The target is a bacterial VOC family protein.

Target sequence: MSSSVRFATTVIYVDDLVAAIEFYRQAAGLEPQFYDEAAGFAELGAEKRLALAAHRAGDLMMPGAYNQHGQRVSAVELAFYADDVPAAYHRAVAAGASPLTPPREMPWGQTVAYAQSPEGTILGFVTQMPEADGA

Starting binder: MEESSSSSALLSLRVAALYRGLLAEADAGMTPEEFRRRVPEEIRRFAEEALSSENPEEAVSEEELERALFAMRGMLAEIYDRIQ

Modelled complex:
């Protein structure tokens, strides 16, 4: 079965990235390991797989599904790598997840899909970025 | 606790440099067709360079590279949105 996945990171979608970075520094001692204000993304903690993202990132990655009636569908995404994103997505839906965006190829070469778990968490399924053996 | 911090910090700088270069190309008029053709190759080249550093202290593992490339999703989506 080619639907296996591997945990990549947790993404927290926030209103104000700079304020959230400062909050997690003060509250938990987490320092940003990567931050770009224009990109709307930050990665926190040296070993941790924890990221903050602006709402615009959710709108771009889950068009029409991330924001419904003026509210994000969840603050939290669990992101997974999958070699076969359609298979992983359909496995999640068969197990009880609700569809958010079906599998599609992004212009930079990743295939992505998003579903929502029964408790309301966004589940992101993505192929790896193009690498040396992607030719 | 601070293990591999030098390779991780250098990788983060390389990611930021890649982002800024792509942003500059978008501002200079890169088209959606050029993005689709060029960006996968630029990511591949970035990955090859990160894995093959001549300085062992600067070399990154495939796992570290994988995490850094994951972070690029939002940046790439943002750049693509700008050129449309």
């Amino acid at each position: 079965m080619s639907s296996s996945v591997r945990f990549a990171t947790t993404v927290i979608y926030v209103d104000d990235l700079v304020a959230a970075i400062e909050f997690y520094r003060q509250a938990a001692g987490l320092e940003p390991q990567f931050y770009d204000e224009a990109a709307g993304f930050a990665e926190l903690g040296a070993e941790k797989r924890l990221a903050l993202a602006a709402h615009r990132a959710g709108d771009l990655m889950m068009p029409g599904a991330y924001n419904q009636h003026g509210q994000r569908v969840s603050a939290v995404e669990l992101a997974f790598y999958a070699d076969d994103v359609p298979a992983a997505y359909h496995r999640a839906v068969a197990a009880g997840a609700s569809p958010l965006t079906p599998p599609r190829e992004m212009p930079w070469g990743q295939t992505v899909a998003y579903a929502q778990s029964p408790e309301g968490t966004i589940l992101g399924f993505v192929t790896q970025m193009p690498e040396a053996d992607g030719a | 606790m601070e293990e591999s911090s030098s390779s991780s910090a250098l990788l983060s700088l390389r990611v930021a440099a890649l982002y800024r270069g792509l942003l500059a190309e978008a501002d200079a008029g890169m088209t959606p067709e050029e993005f689709r053709r060029r960006v996968p190759e630029e990511i591949r080249r970035f990955a090859e360079e990160a894995l093959s550093s001549e300085n062992p202290e600067e070399a990154v593992s495939e796992e570290e590279l994988e995490r850094a490339l994951f972070a690029m999703r939002g940046m790439l989506a943002e750049i693509y949105d700008r050129i449309q």

All the structures and effects described here come from computer predictions of the complex, and none is measured.

Problem: What does Glu66→Arg/Ala77→Asn/Asp81→Leu do in the binder's third helix?

Solution: The mutant comes out far behind in the prediction, with no reliable placement. Originally, Glu66 and Asp81 form salt bridges with target Arg6 and Arg56, while Ala77 touches target Leu60 and Trp108. Charge repulsion, a lost ion pair and a polar group in a greasy spot could each contribute.

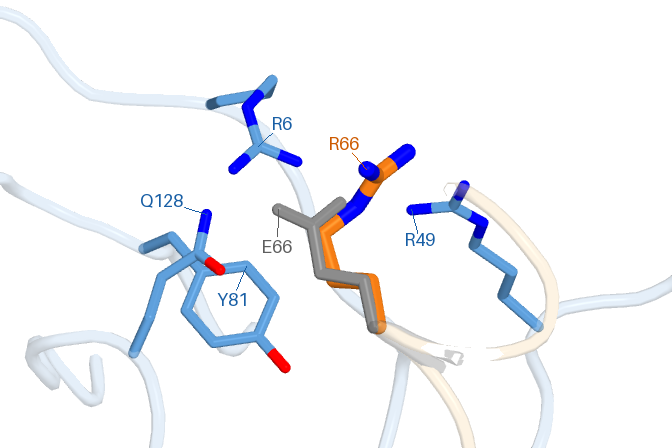
Glu66→Arg overlaid on the earlier pose near target Arg6, Tyr81 and Gln128, with the old side chain gray, the new one orange and target residues blue. Only one of the repeated predictions is pictured each time, with dashes for its possible hydrogen bonds; the text counts only contacts that most of the models share.

Problem: How does the starting binder respond to Val15→Glu/Glu66→Asp/Phe70→Leu?

Solution: It underperforms badly in silico, and its pose becomes uncertain. Val15 normally meets target Phe34, an unpromising partner for a charge, and Phe70 covers strand residues including target Ala8, Thr9 and Tyr81. Asp66 keeps its charge but may be too short to reach target Arg6.

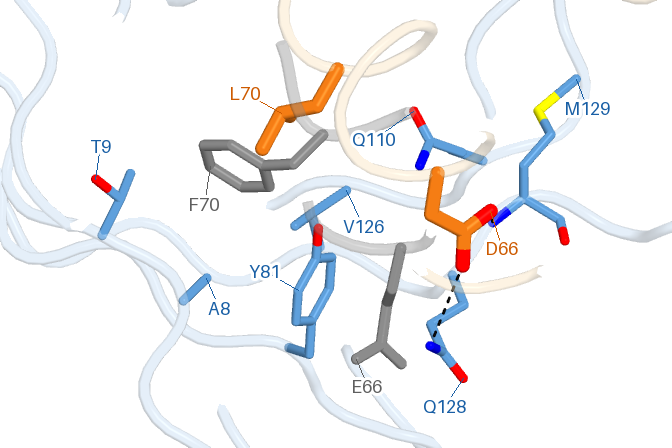
Phe70→Leu and Glu66→Asp with target Ala8, Thr9, Tyr81 and Gln128.

Problem: What follows from Ala16→Asn/Tyr80→Met/Asp81→Trp?

Solution: This mutant is expected to be a much weaker binder and cannot be placed reliably. Ala16 has no lasting contact to lose, but Tyr80 lies against target Pro107, and aromatic rings suit proline well. Tryptophan also replaces the acid facing target Arg56 with considerable bulk.

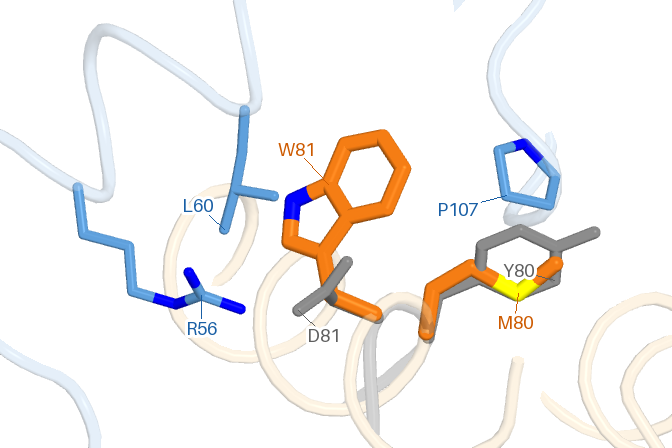
Asp81→Trp and Tyr80→Met overlaid on the earlier pose, with target Arg56, Leu60 and Pro107.

Problem: Where does Arg36→Phe/Glu48→Arg/Glu66→Ala, spanning helices 2 and 3, leave the design?

Solution: It scores below the start, with an unsettled pose. Arg36 normally rests on target Pro107, and Glu48 only grazes target Ala132. Alanine cannot reproduce Glu66's salt bridge to target Arg6 or its side-chain hydrogen bonding, one plausible cost among several.

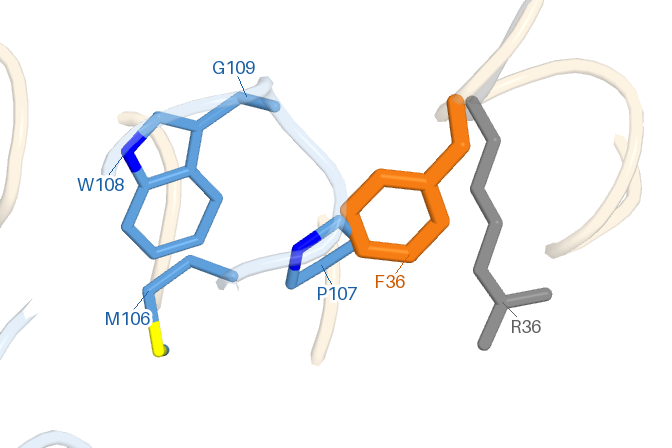
Arg36→Phe overlaid on the earlier pose beside target Pro107 and Trp108.

Problem: What is the effect of Ile43→Leu/Glu78→Arg/Asp81→Ser?

Solution: The combination is predicted to be harmful and yields no dependable pose. Both acids that pair with target Arg56 disappear, and one becomes a like charge. The branching also changes at position 43, which touches target Met129 and Pro130.

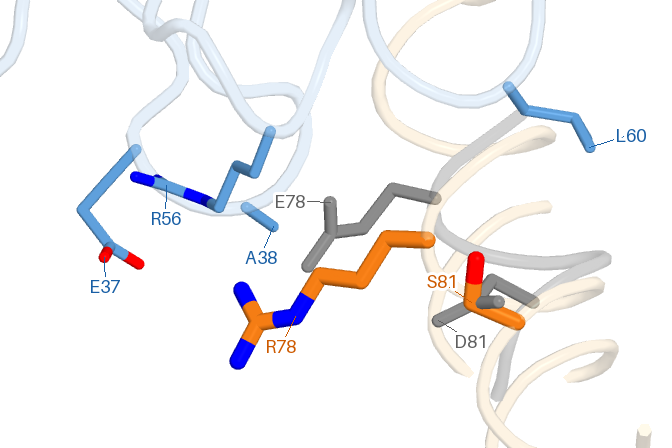
Glu78→Arg and Asp81→Ser with target Arg56 and Leu60.

Problem: What happens with Leu76→Phe alone, in helix 3?

Solution: The mutant falls far behind in the prediction, and the model cannot settle its position. Leu76 sits against target Trp108 and Met129. Both usually welcome an aromatic ring, so the contacts do not explain the result.

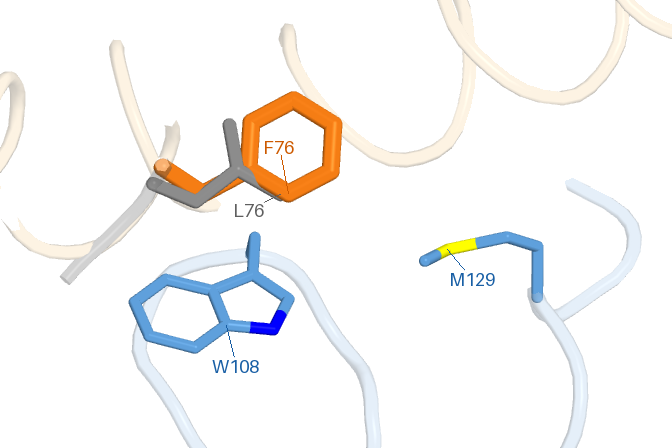
Leu76→Phe with target Trp108 and Met129.

Problem: How does Glu48→Arg/Ser53→Gly/Ala71→Gly compare with the start?

Solution: It scores far below, without a trustworthy pose. Glu48 and loop residue Ser53 have little or no target contact, whereas Ala71 touches target Phe41. Glycine removes that methyl group, and the added flexibility may loosen both helix 3 and the loop.

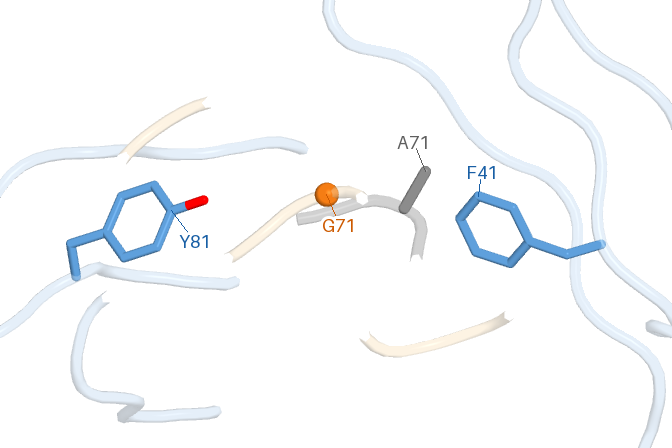
Ala71→Gly overlaid on the earlier pose, with target Phe41 and Tyr81.

Problem: What does lengthening an acid, Asp81→Glu, do near the end of helix 3?

Solution: It is predicted to be harmless but brings no gain, so the start remains the running best. Glu81 still touches target Leu60 but loses the salt bridge to target Arg56. That bridge seems dispensable, perhaps because binder Glu78 pairs with the same arginine.

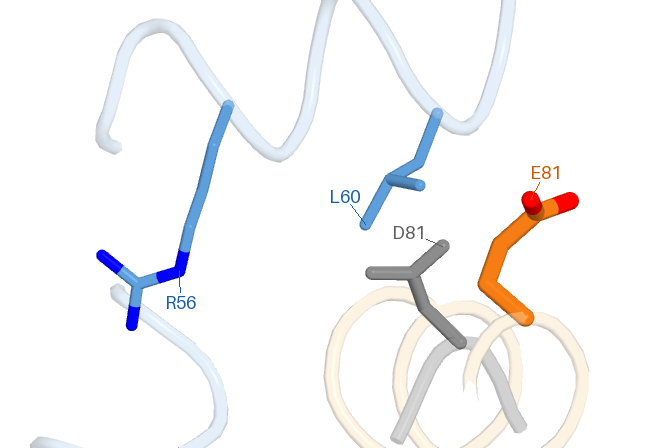
Asp81→Glu with target Arg56 and Leu60.

Problem: How does Ser12→Lys/Glu48→Arg/Gly74→Phe, one change per helix, fare?

Solution: It outperforms the start in silico and becomes the running best. Where Gly74 only brushed target Ala39, Phe74 reaches target Phe41, Ala57 and Met61, apparently filling a hydrophobic hollow. Arg48 settles against target Ala132, and Lys12 skims target Gln33 and Phe34. The ring is the likeliest contributor, though no mutant isolates it.

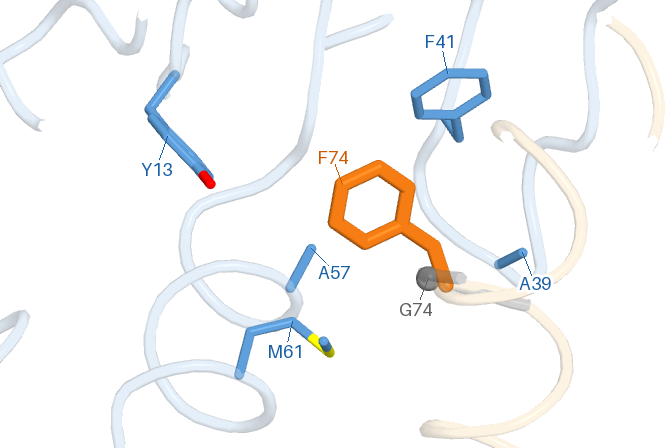
Gly74→Phe among target Tyr13, Ala39, Phe41, Ala57 and Met61.

Problem: What does Glu62→Arg/Leu76→Phe do to this running best?

Solution: The mutant comes out ahead in the prediction, and both changes carry forward. Position 62, previously without a steady partner, forms a salt bridge with target Glu131. Phe76 meets target Trp108 and Met129, as leucine did. Since Leu76→Phe alone fared so poorly in the starting design, its effect appears to depend on Arg62 or the previously adopted changes.

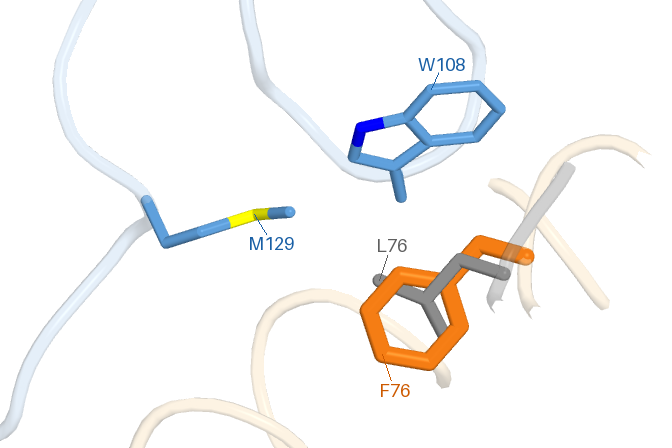
Leu76→Phe beside target Trp108 and Met129.

Problem: What comes of Arg36→Leu in helix 2?

Solution: A much weaker binder is expected. Leucine still touches target Pro107, but binder Pro40 loses target Trp108, and binder Ile43 and Arg44 lose target Pro130. Helix 1 picks up contacts without compensating. The long, charged arginine may help seat helix 2 along this target loop.

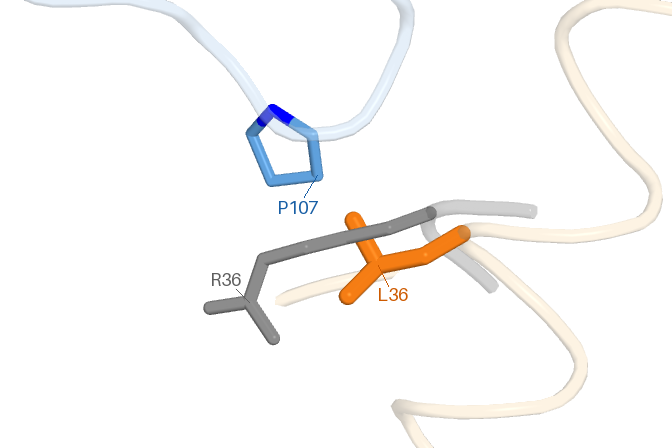
Arg36→Leu with target Pro107.

Problem: How does helix 3 take Leu69→Ser?

Solution: The mutant scores about level with the running best and is not adopted. Leu69 leans on target Met129 and Glu131, while serine only grazes target Tyr81 and Met129. Binder Arg73 gains a hydrogen bond to target Tyr114, so either that offsets the loss or the leucine contributes little.

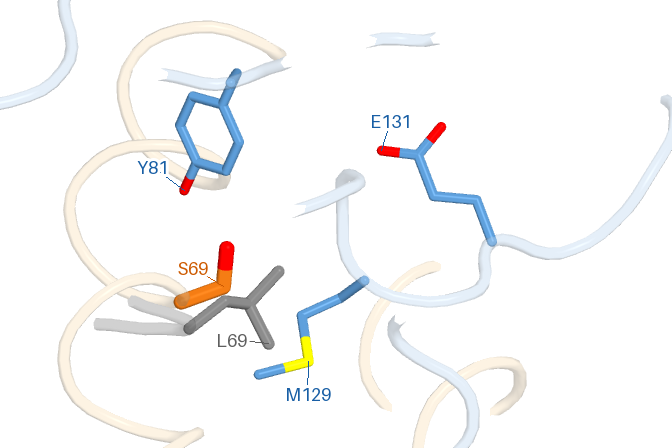
Leu69→Ser with target Tyr81, Met129 and Glu131.

Problem: What is the result of Arg36→Phe/Arg48→Tyr/Phe76→Pro?

Solution: The mutant underperforms severely in silico and has no convincing placement. Proline removes the ring lying against target Trp108 and Met129 and, lacking a backbone NH, probably disrupts helix 3. The arginine beside target Pro107 is also gone, while Arg48 has no steady partner to lose here.

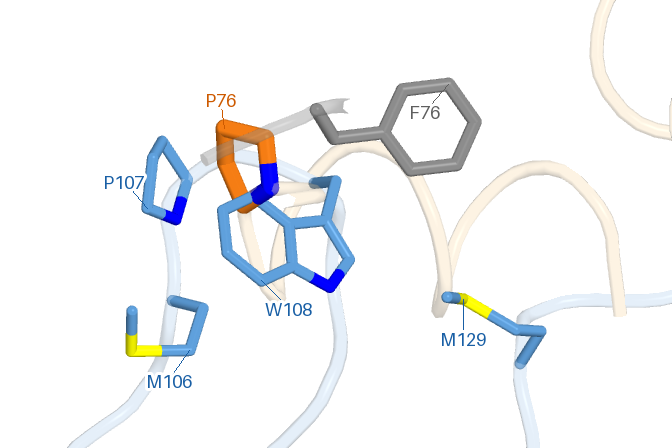
Phe76→Pro overlaid on the earlier pose, with target Trp108 and Met129.

Problem: How does Ala47→Pro/Glu66→Gln/Arg67→Tyr compare with the running best?

Solution: It comes out behind in the prediction. Tyr67 reaches target Thr9, Glu43 and Lys48, where arginine only brushed that glutamate. However, neutral Gln66 gives up the salt bridge to target Arg6 despite hydrogen bonding to target Tyr81 and Gln128. Pro47 loses alanine's contact with target Glu131 and may strain helix 2.

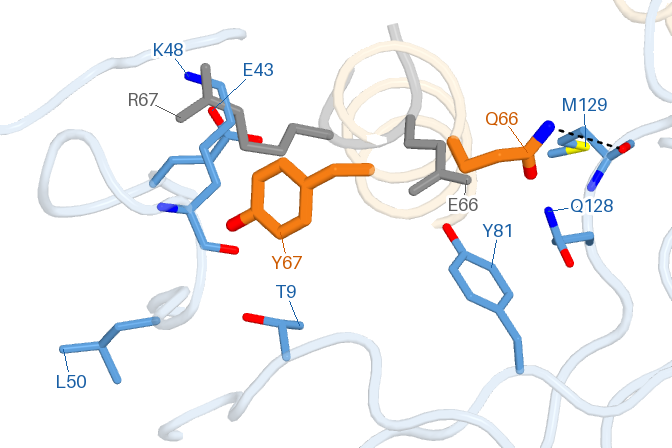
Arg67→Tyr and Glu66→Gln with target Thr9, Glu43, Lys48, Tyr81 and Gln128.

Problem: What does removing a hydroxyl, Tyr19→Phe, do in helix 1?

Solution: The change is predicted to be neutral and is left behind. The ring keeps its contact with target Ala38 and adds target Asp36 and Ala39. The hydroxyl appears unnecessary in this setting.

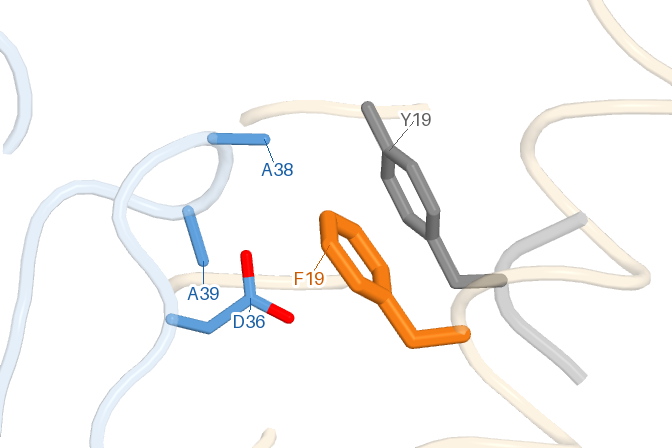
Tyr19→Phe with target Asp36, Ala38 and Ala39.

Problem: What happens with Phe70→Ile in helix 3?

Solution: This mutant is expected to be a stronger binder and becomes the running best. Ile70 keeps the contacts with target Ala8, Thr9, Ala79 and Tyr81, adds target Val126 and gains a backbone hydrogen bond with target Tyr81. A compact, branched side chain may fit these strands more closely. The earlier leucine came with other changes, so it offers no clean comparison.

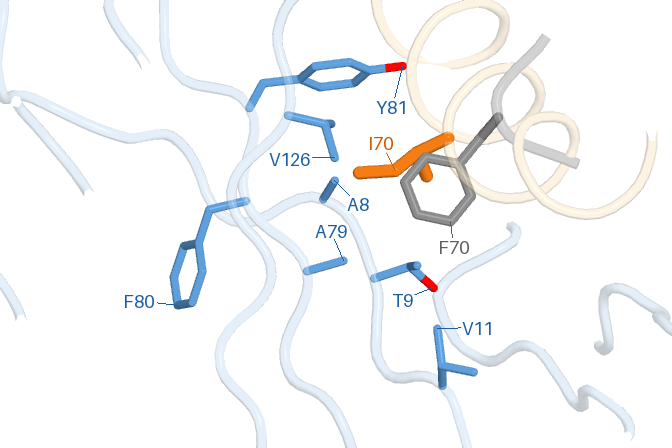
Phe70→Ile with target Ala8, Thr9, Ala79, Tyr81 and Val126.

Problem: How does the running best respond to Ile43→Met/Phe74→Trp/Phe76→Tyr?

Solution: The set is predicted to be very harmful, leaving the pose in doubt. Phe74 already nestles among target Val11, Phe41, Ala53, Ala57 and Met61, where tryptophan may not fit. Ile43 and Phe76 both touch target Trp108 and Met129, a nonpolar patch that may suit neither a more flexible chain nor an added hydroxyl.

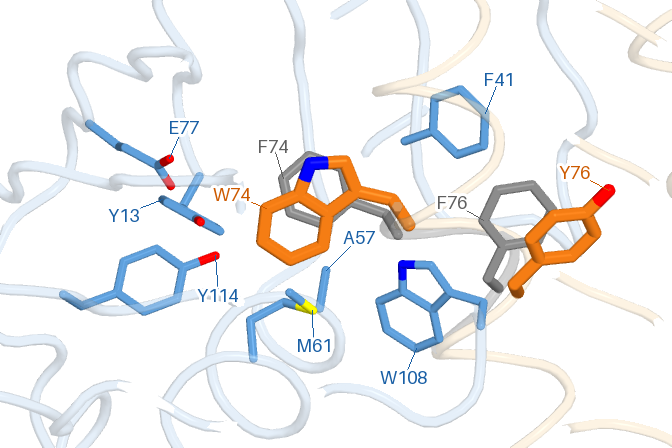
Phe74→Trp and Phe76→Tyr overlaid on the earlier pose, with target Phe41, Ala57, Met61 and Trp108.

Problem: What does exchanging positive side chains, Arg73→Lys, do in helix 3?

Solution: The mutant scores below the running best. Lysine still touches target Met61 and Trp108 but loses the salt bridge to target Glu77 and the hydrogen bond to target Tyr114. Binder Ile70's backbone hydrogen bond also goes. Arginine's broad guanidinium group can apparently serve both polar partners in a way lysine's amine cannot.

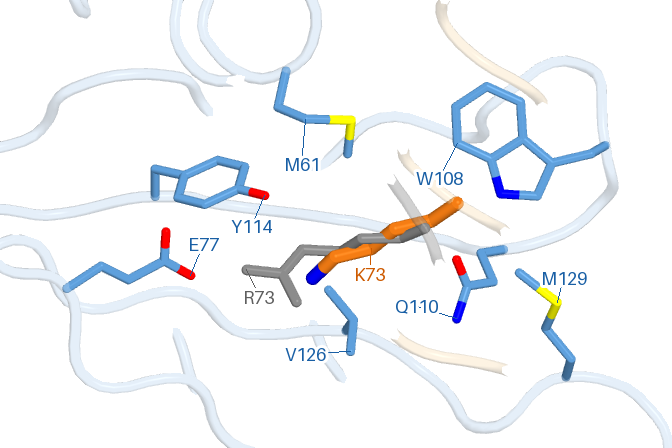
Arg73→Lys with target Met61, Glu77, Trp108 and Tyr114.

The overall best carries Ser12→Lys/Glu48→Arg/Glu62→Arg/Phe70→Ile/Gly74→Phe/Leu76→Phe. It comes out far ahead of the start in the prediction, with a confidently modelled interface, although Arg62's salt bridge does not persist in it.

Final binder: MEESSSSSALLKLRVAALYRGLLAEADAGMTPEEFRRRVPEEIRRFAREALSSENPEEAVSREELERALIAMRFMFAEIYDRIQ

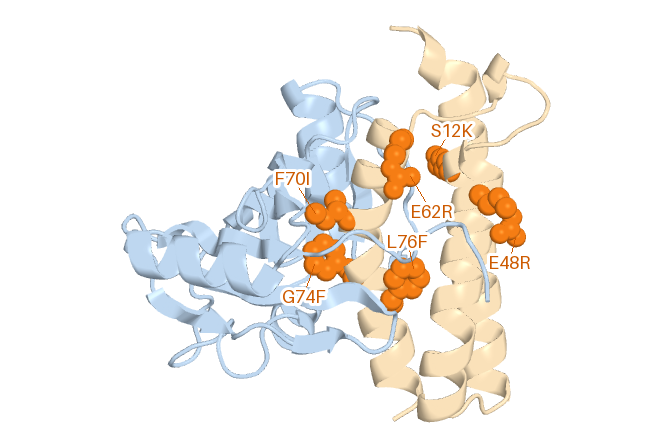
The final complex, with the target pale blue, the binder pale orange and side chains that differ from the start as orange spheres.

The predictions favor a binder whose third helix carries the interface. They favor compact isoleucine at 70 against the target's strands, phenylalanine at 74 beside target Phe41 and Met61, and arginine at 73 to engage target Glu77 and Tyr114. Phenylalanine at 76 suits target Trp108 and Met129, though only with the accompanying changes.

Around this core, the best design keeps Glu66 facing target Arg6, Glu78 and Asp81 facing target Arg56, and small alanines at 71 and 77. Every mutant altering Glu66 falls behind, though none alters it alone. Helix 2 contributes Arg36 beside target Pro107 and hydrophobic Ile43 beside target Met129, while helix 1 sets Val15 against target Phe34. Binder positions 19, 69 and 81 tolerate phenylalanine, serine and glutamate, respectively.

The clearest things to avoid are leucine at 36 and lysine at 73. Combined changes also argue, less directly, against proline or glycine within the helices, positive charges facing the target's arginines, and rings larger or more polar than phenylalanine at 74 and 76.